# Side-chain substitutions in an antibody Fv modelled against a DUF2969 protein

The site on this DUF2969 domain-containing protein from Lactobacillaceae poses a mixed chemical problem. A strand and a neighbouring helix present leucines and aromatic rings among acidic side chains and polar backbone groups, so a binder has to cover nonpolar surface while replacing the hydrogen bonds of the water it displaces. All structures here are predicted, and the binding outcomes are computed from them rather than measured.

Target sequence: MSKKDKSISVTLNETKVNDQTVTEVLIGKQIIGQVIQNGDRYEAEMMSDNQPFAHSKSFDESLQEVLSAYHLHKG

Starting Fv: VH: EVQLVQSGAEVKKPGESLKISCKGSGYTSINDWMGWVRQMPGKGLEWMGIILMGYTAIYYSPSFQGQVTISADKSITTAYLQWSSLKASDTAMYYCARSLKSRTKFYWGQGTLVTVSS VL: DIVMTQTPLSSPVTLGQPASISCRSSQSLLERTGDNRLSWLQQRPGQPPRLLIYDASNRFSGVPDRFSGSGAGTDFTLKISRVEAEDVGVYYCMQTNRLSSTFGGGTKVEIK

Backbone model:
């Protein structure tokens, strides 16, 4: 079956690393991005390459940045 | 005006599958959150999970991970809650809740009563 | 998970008298925007939940002004300045600071 025949679900998971809450964004078992609280902001990062590409004081906005970035590259 | 309409009450036997729905009205955006809440008879409210509709991004509360499936059809602004094999302990009222941008101002559906008995 | 503890469990109140409901969270609900991600819900007998207060202190549209919310961080209060018969029901606090949202155990308000 081609990828175009099926909707892709994203799974969200919360965990803690050294008193930081990390929200992982997954497809299947593969982490594609994450949101990390760093200082006074939530930082959006893709693919463990570890550079934030967006940040916000709002968790929901930072999560939406990861999802938006994935959606654009997928399309 | 934001409204939520849930599918009708269900009477099922253990082992049967079930899919219930919650349809939102009004303007929708990619940031439309829809969640599911269980209320067992005589008990309080429990979050089961939530979906960000525009991205099909789903969070399951730990107690419900692997127990239910949350999904959506964003073309009709509808979220679903699904069991592959119902248990008698799934007898409860199920509410959907919707917030249109961030998870702050939730609107609540009327509820769907699910009764699972032999 | 953030544990939400409500007190009292039951609040019998004489008509026209105030009621006060407390909610404590195991972690701060303050988001870095300055908003506390706490809501108060009312569930009348046999009815779905209804939003009363969002972000700790903002009254939702159509909610009477006898309902007010206050607090910050980990300690929050819902007040009903003069209880009316229609206010009978169970009140829940709810946090949405994290994706793992949780409710308090509920406070039953009834007329004595």

The prefixes H: and L: mark the binder's heavy and light chains, and target residues have no prefix. Numbering is sequential along each chain and follows no antibody scheme. Each mutant is made from, and compared with, the running best, initially the starting Fv.

## The light-chain loops and CDR-H2

The bottom line on L:E31S is poorer predicted binding. In CDR-L1, the glutamate lies against Y42 and hydrogen-bonds to the backbone of F59, at the start of the target helix. Serine holds no lasting contact, probably because it is too short, and a new hydrogen bond from H:W33 to D60 does not compensate.

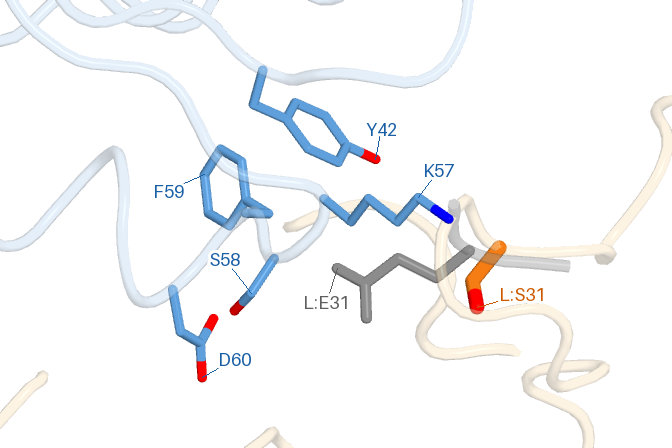
L:E31S near Y42 and F59, with the old side chain gray, the new one orange and target residues blue. Only one of the repeated predictions is pictured each time, with dashes for its possible hydrogen bonds; some don't hold up in repeat predictions, and the text doesn't count them.

Mutant L:R98K preserves computed target binding. The CDR-L3 arginine rests against E14 and T21, whereas lysine hydrogen-bonds to T21. Either long, positive side chain seems to suit this spot beside an acid, and the running best keeps arginine.

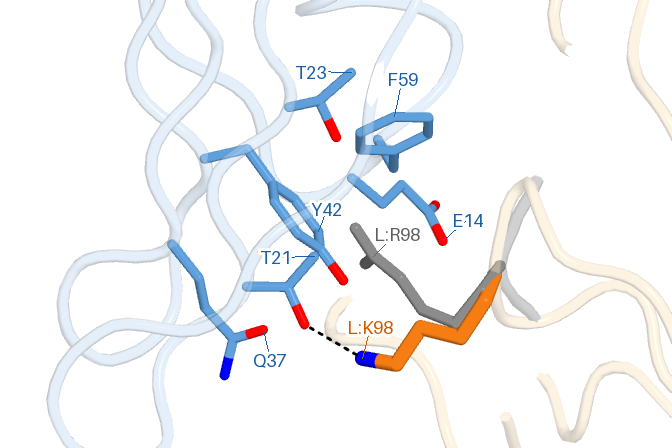
L:R98K with target residues E14, T21 and T23.

H:Y55K is predicted to destabilize the complex. Lysine in CDR-H2 still reaches L67, S68 and H71 on the helix, but contacts elsewhere lapse, including that of H:A57 with V10. A flexible, charged chain plausibly covers this partly nonpolar patch less well than a flat ring.

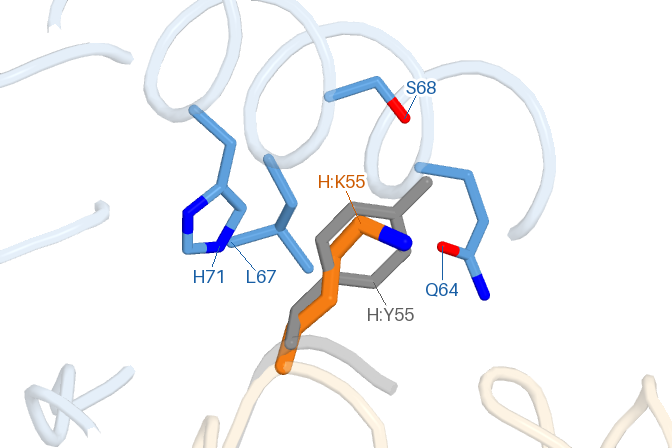
H:Y55K beside L67, S68 and H71 of the target helix.

In the model, L:E31K renders the binder less sticky toward the target. Lysine hydrogen-bonds to Y42 but gives up the bond to the F59 backbone. Length alone therefore appears insufficient: the start of a helix exposes amide NH groups, which generally favor a carboxylate over a positive charge.

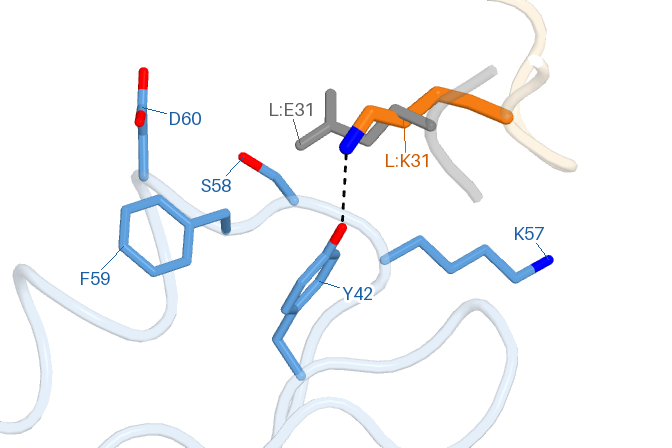
L:E31K with target residues Y42, K57 and F59.

For H:T56F, the bottom line is that predicted binding is unaffected. This CDR-H2 side chain shifts its contact from S9 to S7, while its backbone stays hydrogen-bonded to that of V10. Reliance on main-chain pairing may explain the tolerance, and threonine stays.

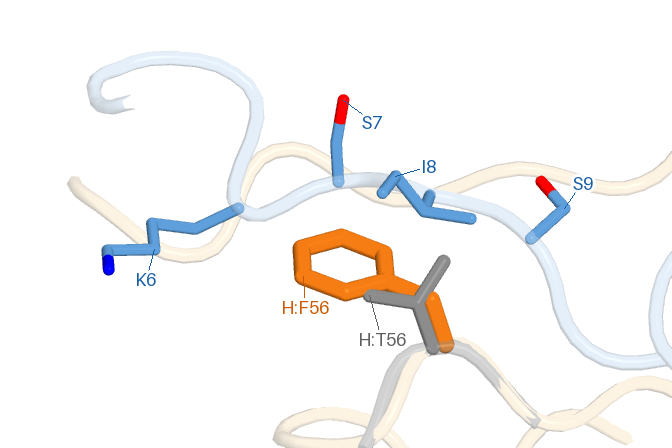
H:T56F alongside target residues S7, I8 and S9.

Mutant L:R32G shows enhanced target binding in the prediction and becomes the running best. The CDR-L1 arginine leans on loop residues D40 and K57, which glycine only grazes, and H:N31 gains a hydrogen bond to Q64. Removing a bulky cation near K57, or allowing new backbone angles, may outweigh the lost packing.

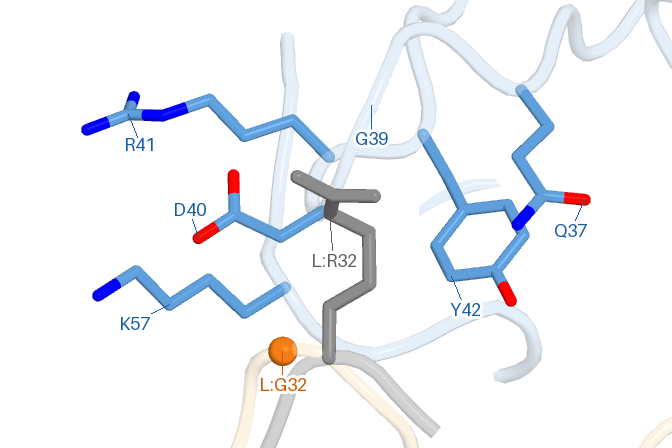
L:R32G facing target residues D40, R41 and K57.

## The helix face and the patch around L12

The modelled outcome of H:Y55F is a complex of unchanged stability. Phenylalanine keeps L67 and S68 as neighbours but loses H71. The hydroxyl thus seems dispensable, although the substitution is not carried forward.

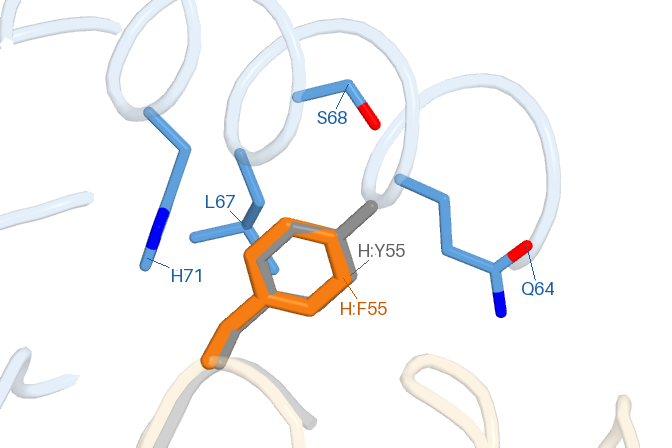
H:Y55F with target residues L67, S68 and H71.

H:Y59I is predicted to render the binder far less sticky. Both CDR-H2 side chains touch L12 on the target strand, and the only contact lost is a hydrogen bond between L:S100 and E14. That hardly explains so large a drop, though the broad tyrosine ring may support the junction of heavy and light chains in a way that branched isoleucine cannot.

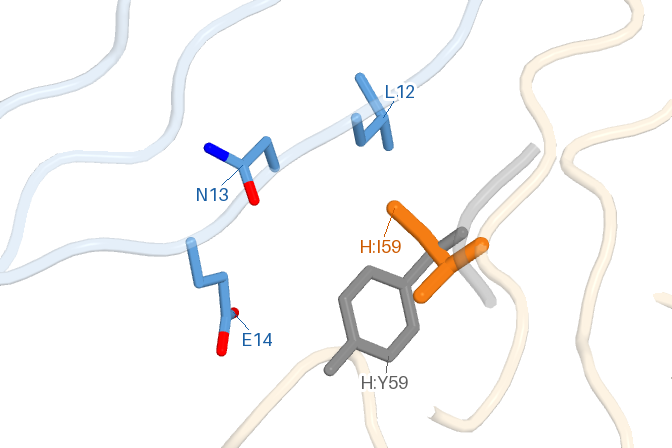
H:Y59I next to target residues L12, N13 and E14.

The bottom line on L:L99F is much poorer computed binding. The CDR-L3 leucine sits against L12 and F59, and its backbone hydrogen-bonds to E14. Phenylalanine also reaches L63, but the E14 bond disappears, H:W33 leaves L63 and H:A57 leaves L12. The larger ring seems to crowd its neighbours off the patch.

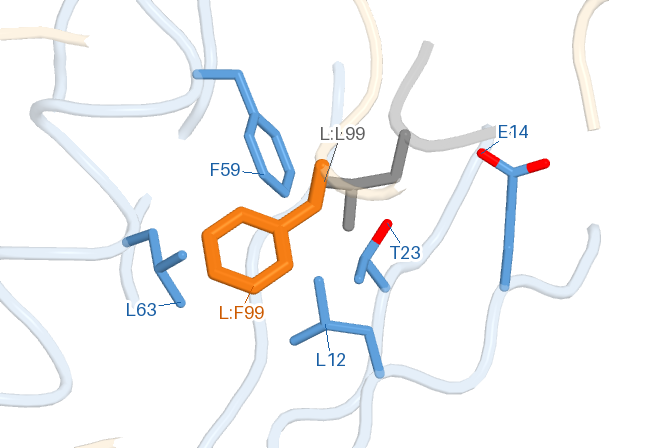
L:L99F among target residues L12, E14, F59 and L63.

Mutant L:L99K has sharply diminished predicted binding. Lysine lies along L12 and E14, losing both the F59 contact and the backbone bond to E14, while H:W33 again parts from L63. The nearby acid apparently cannot repay the cost of placing a charge on this hydrophobic surface.

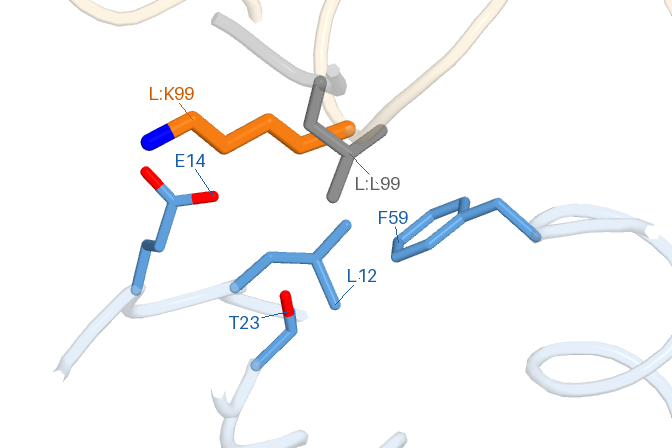
L:L99K with target residues L12, E14 and F59.

## Around D60, Q64 and Y42

The computed outcome of H:S102G is a more stable complex, and the substitution joins the running best. Serine and glycine in CDR-H3 both merely skim D60, so the contacts do not explain the gain. Glycine might ease the loop conformation next to H:R103, which forms a salt bridge with D60.

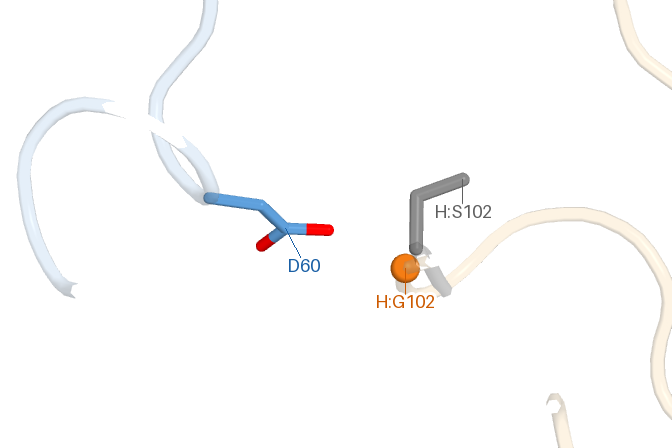
H:S102G near target residue D60.

In the model, H:Y55H leaves the binder no more or less sticky, and tyrosine is retained. Histidine stays on L67, releases S68 and H71, and hydrogen-bonds to Q64, as the backbone of H:I30 now does too. A smaller aromatic ring appears adequate, perhaps because polar bonds offset the reduced packing.

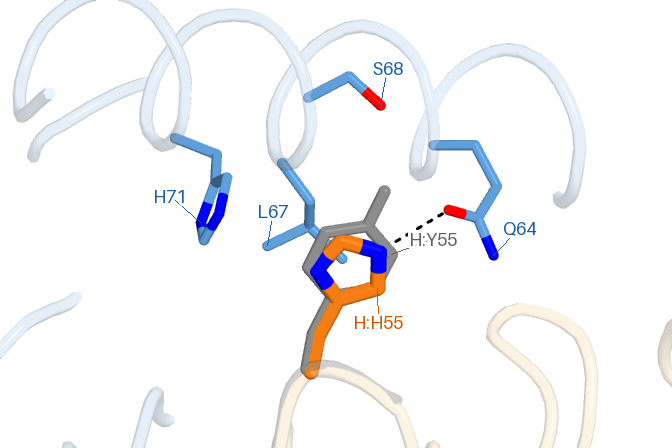
H:Y55H with target residues Q64, L67, S68 and H71.

For L:N97L, the bottom line is improved predicted binding, and this mutant becomes the running best. The CDR-L3 asparagine has only glancing contact with Q37 and Y42, and leucine has equally light contact with Y42 and F59. The contacts reveal little, but a nonpolar side chain may be easier to desolvate beside these aromatic rings.

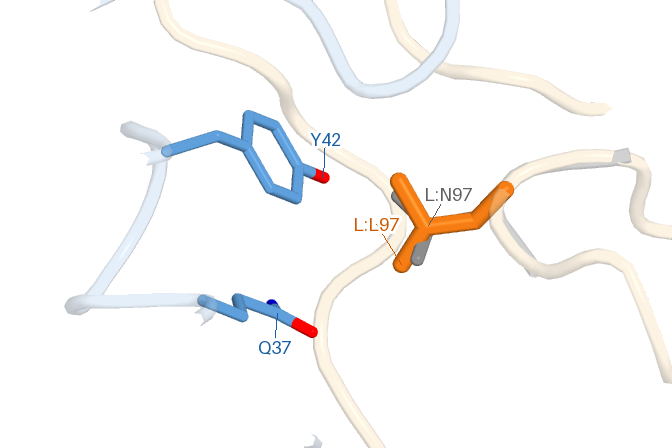
L:N97L near target residues Q37 and Y42.

## CDR-L1 and the heavy-chain loops over the helix

Mutant L:T33F shows diminished target binding in the model. Phenylalanine keeps the contact with K57, but L:E31 loses its hydrogen bond to Y42 and its contact with S58, and L:G32 loses its backbone pairing with D40. The bulky ring probably shifts CDR-L1 out of position.

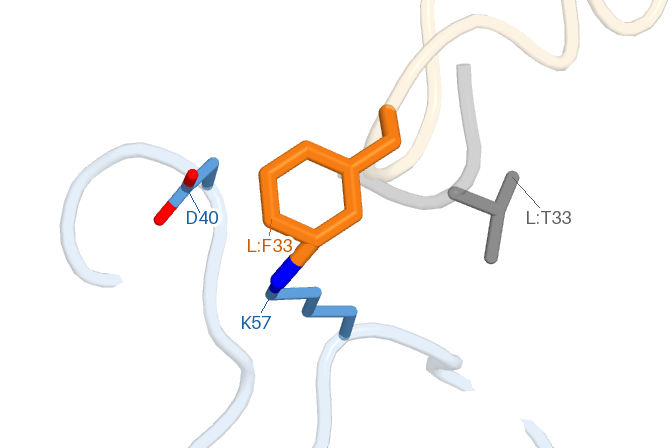
L:T33F near D40 and K57, with the old binder laid onto the new pose.

H:Y55F, made on the current running best, again leaves predicted stability unchanged. Tyrosine here hydrogen-bonds to Q64 and touches Q64, L67 and H71, while phenylalanine covers L67, S68 and H71. Losing that bond at no evident cost suggests that the ring does most of the work.

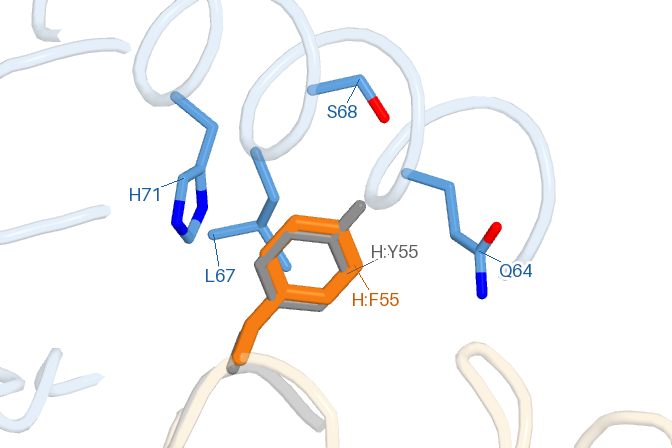
H:Y55F against target residues Q64, L67, S68 and H71.

H:I30L is expected to make the binder neither more nor less sticky, and is not kept. The CDR-H1 isoleucine scarcely reaches Q64, whereas leucine bonds to it through the backbone. A hydrogen bond at the rim may simply replace one to water.

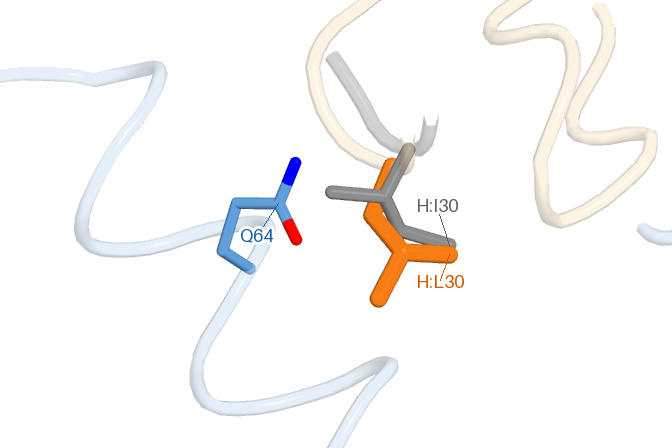
H:I30L beside target residue Q64.

The bottom line on L:E31S in this background is, once more, poorer predicted binding. Glutamate now hydrogen-bonds to Y42 as well as the F59 backbone and touches S58, and serine sustains none of this. L:G32 also loses its backbone bonds to D40 and K57, suggesting that the glutamate anchors the surrounding loop.

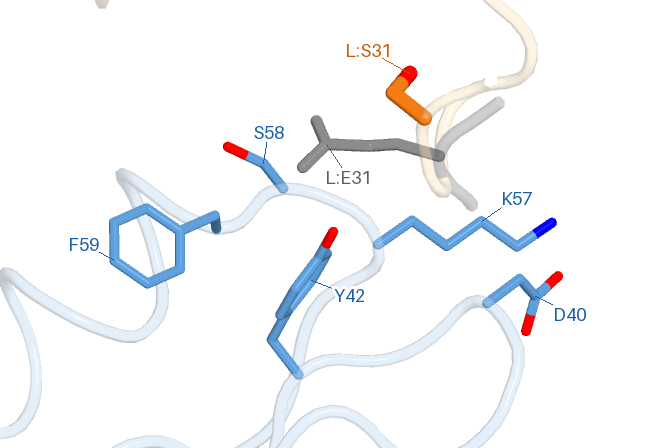
L:E31S with target residues D40, Y42, K57, S58 and F59.

## The whole interface

The best design overall combines L:R32G, H:S102G and L:N97L. It is predicted to bind far better than the starting Fv, and its interface is modelled with confidence.

Final Fv: VH: EVQLVQSGAEVKKPGESLKISCKGSGYTSINDWMGWVRQMPGKGLEWMGIILMGYTAIYYSPSFQGQVTISADKSITTAYLQWSSLKASDTAMYYCARSLKGRTKFYWGQGTLVTVSS VL: DIVMTQTPLSSPVTLGQPASISCRSSQSLLEGTGDNRLSWLQQRPGQPPRLLIYDASNRFSGVPDRFSGSGAGTDFTLKISRVEAEDVGVYYCMQTLRLSSTFGGGTKVEIK

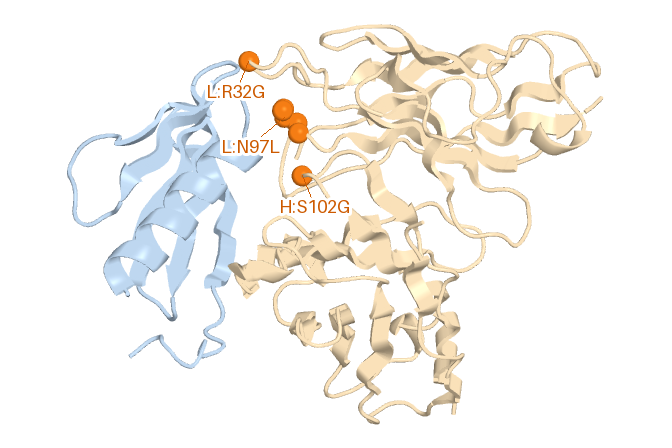
The final complex, with the target pale blue, the binder pale orange and the substituted positions L:R32G, H:S102G and L:N97L as orange spheres.

The predictions favor a binder that pairs the backbone of H:T56 and H:I58 with the target strand at V10 and L12, then covers the adjacent hydrophobic patch closely. The most sensitive positions tested lie there, with leucine preferred at L:99 and tyrosine at H:59. The helix face near L67 favors an aromatic ring at H:55, whether tyrosine, phenylalanine or histidine, and the start of the helix favors glutamate at L:31. H:W33 on L63 and H:R103 on D60 also belong to the modelled interface, but no mutant tests them.

Around this core, the predictions favor glycine at L:32 and H:102 and leucine at L:97, and they tolerate L:R98K, H:T56F and H:I30L. They disfavor lysine on the nonpolar surfaces at H:55 and L:99, phenylalanine at L:99 or L:33, isoleucine at H:59, and a short or positive side chain at L:31.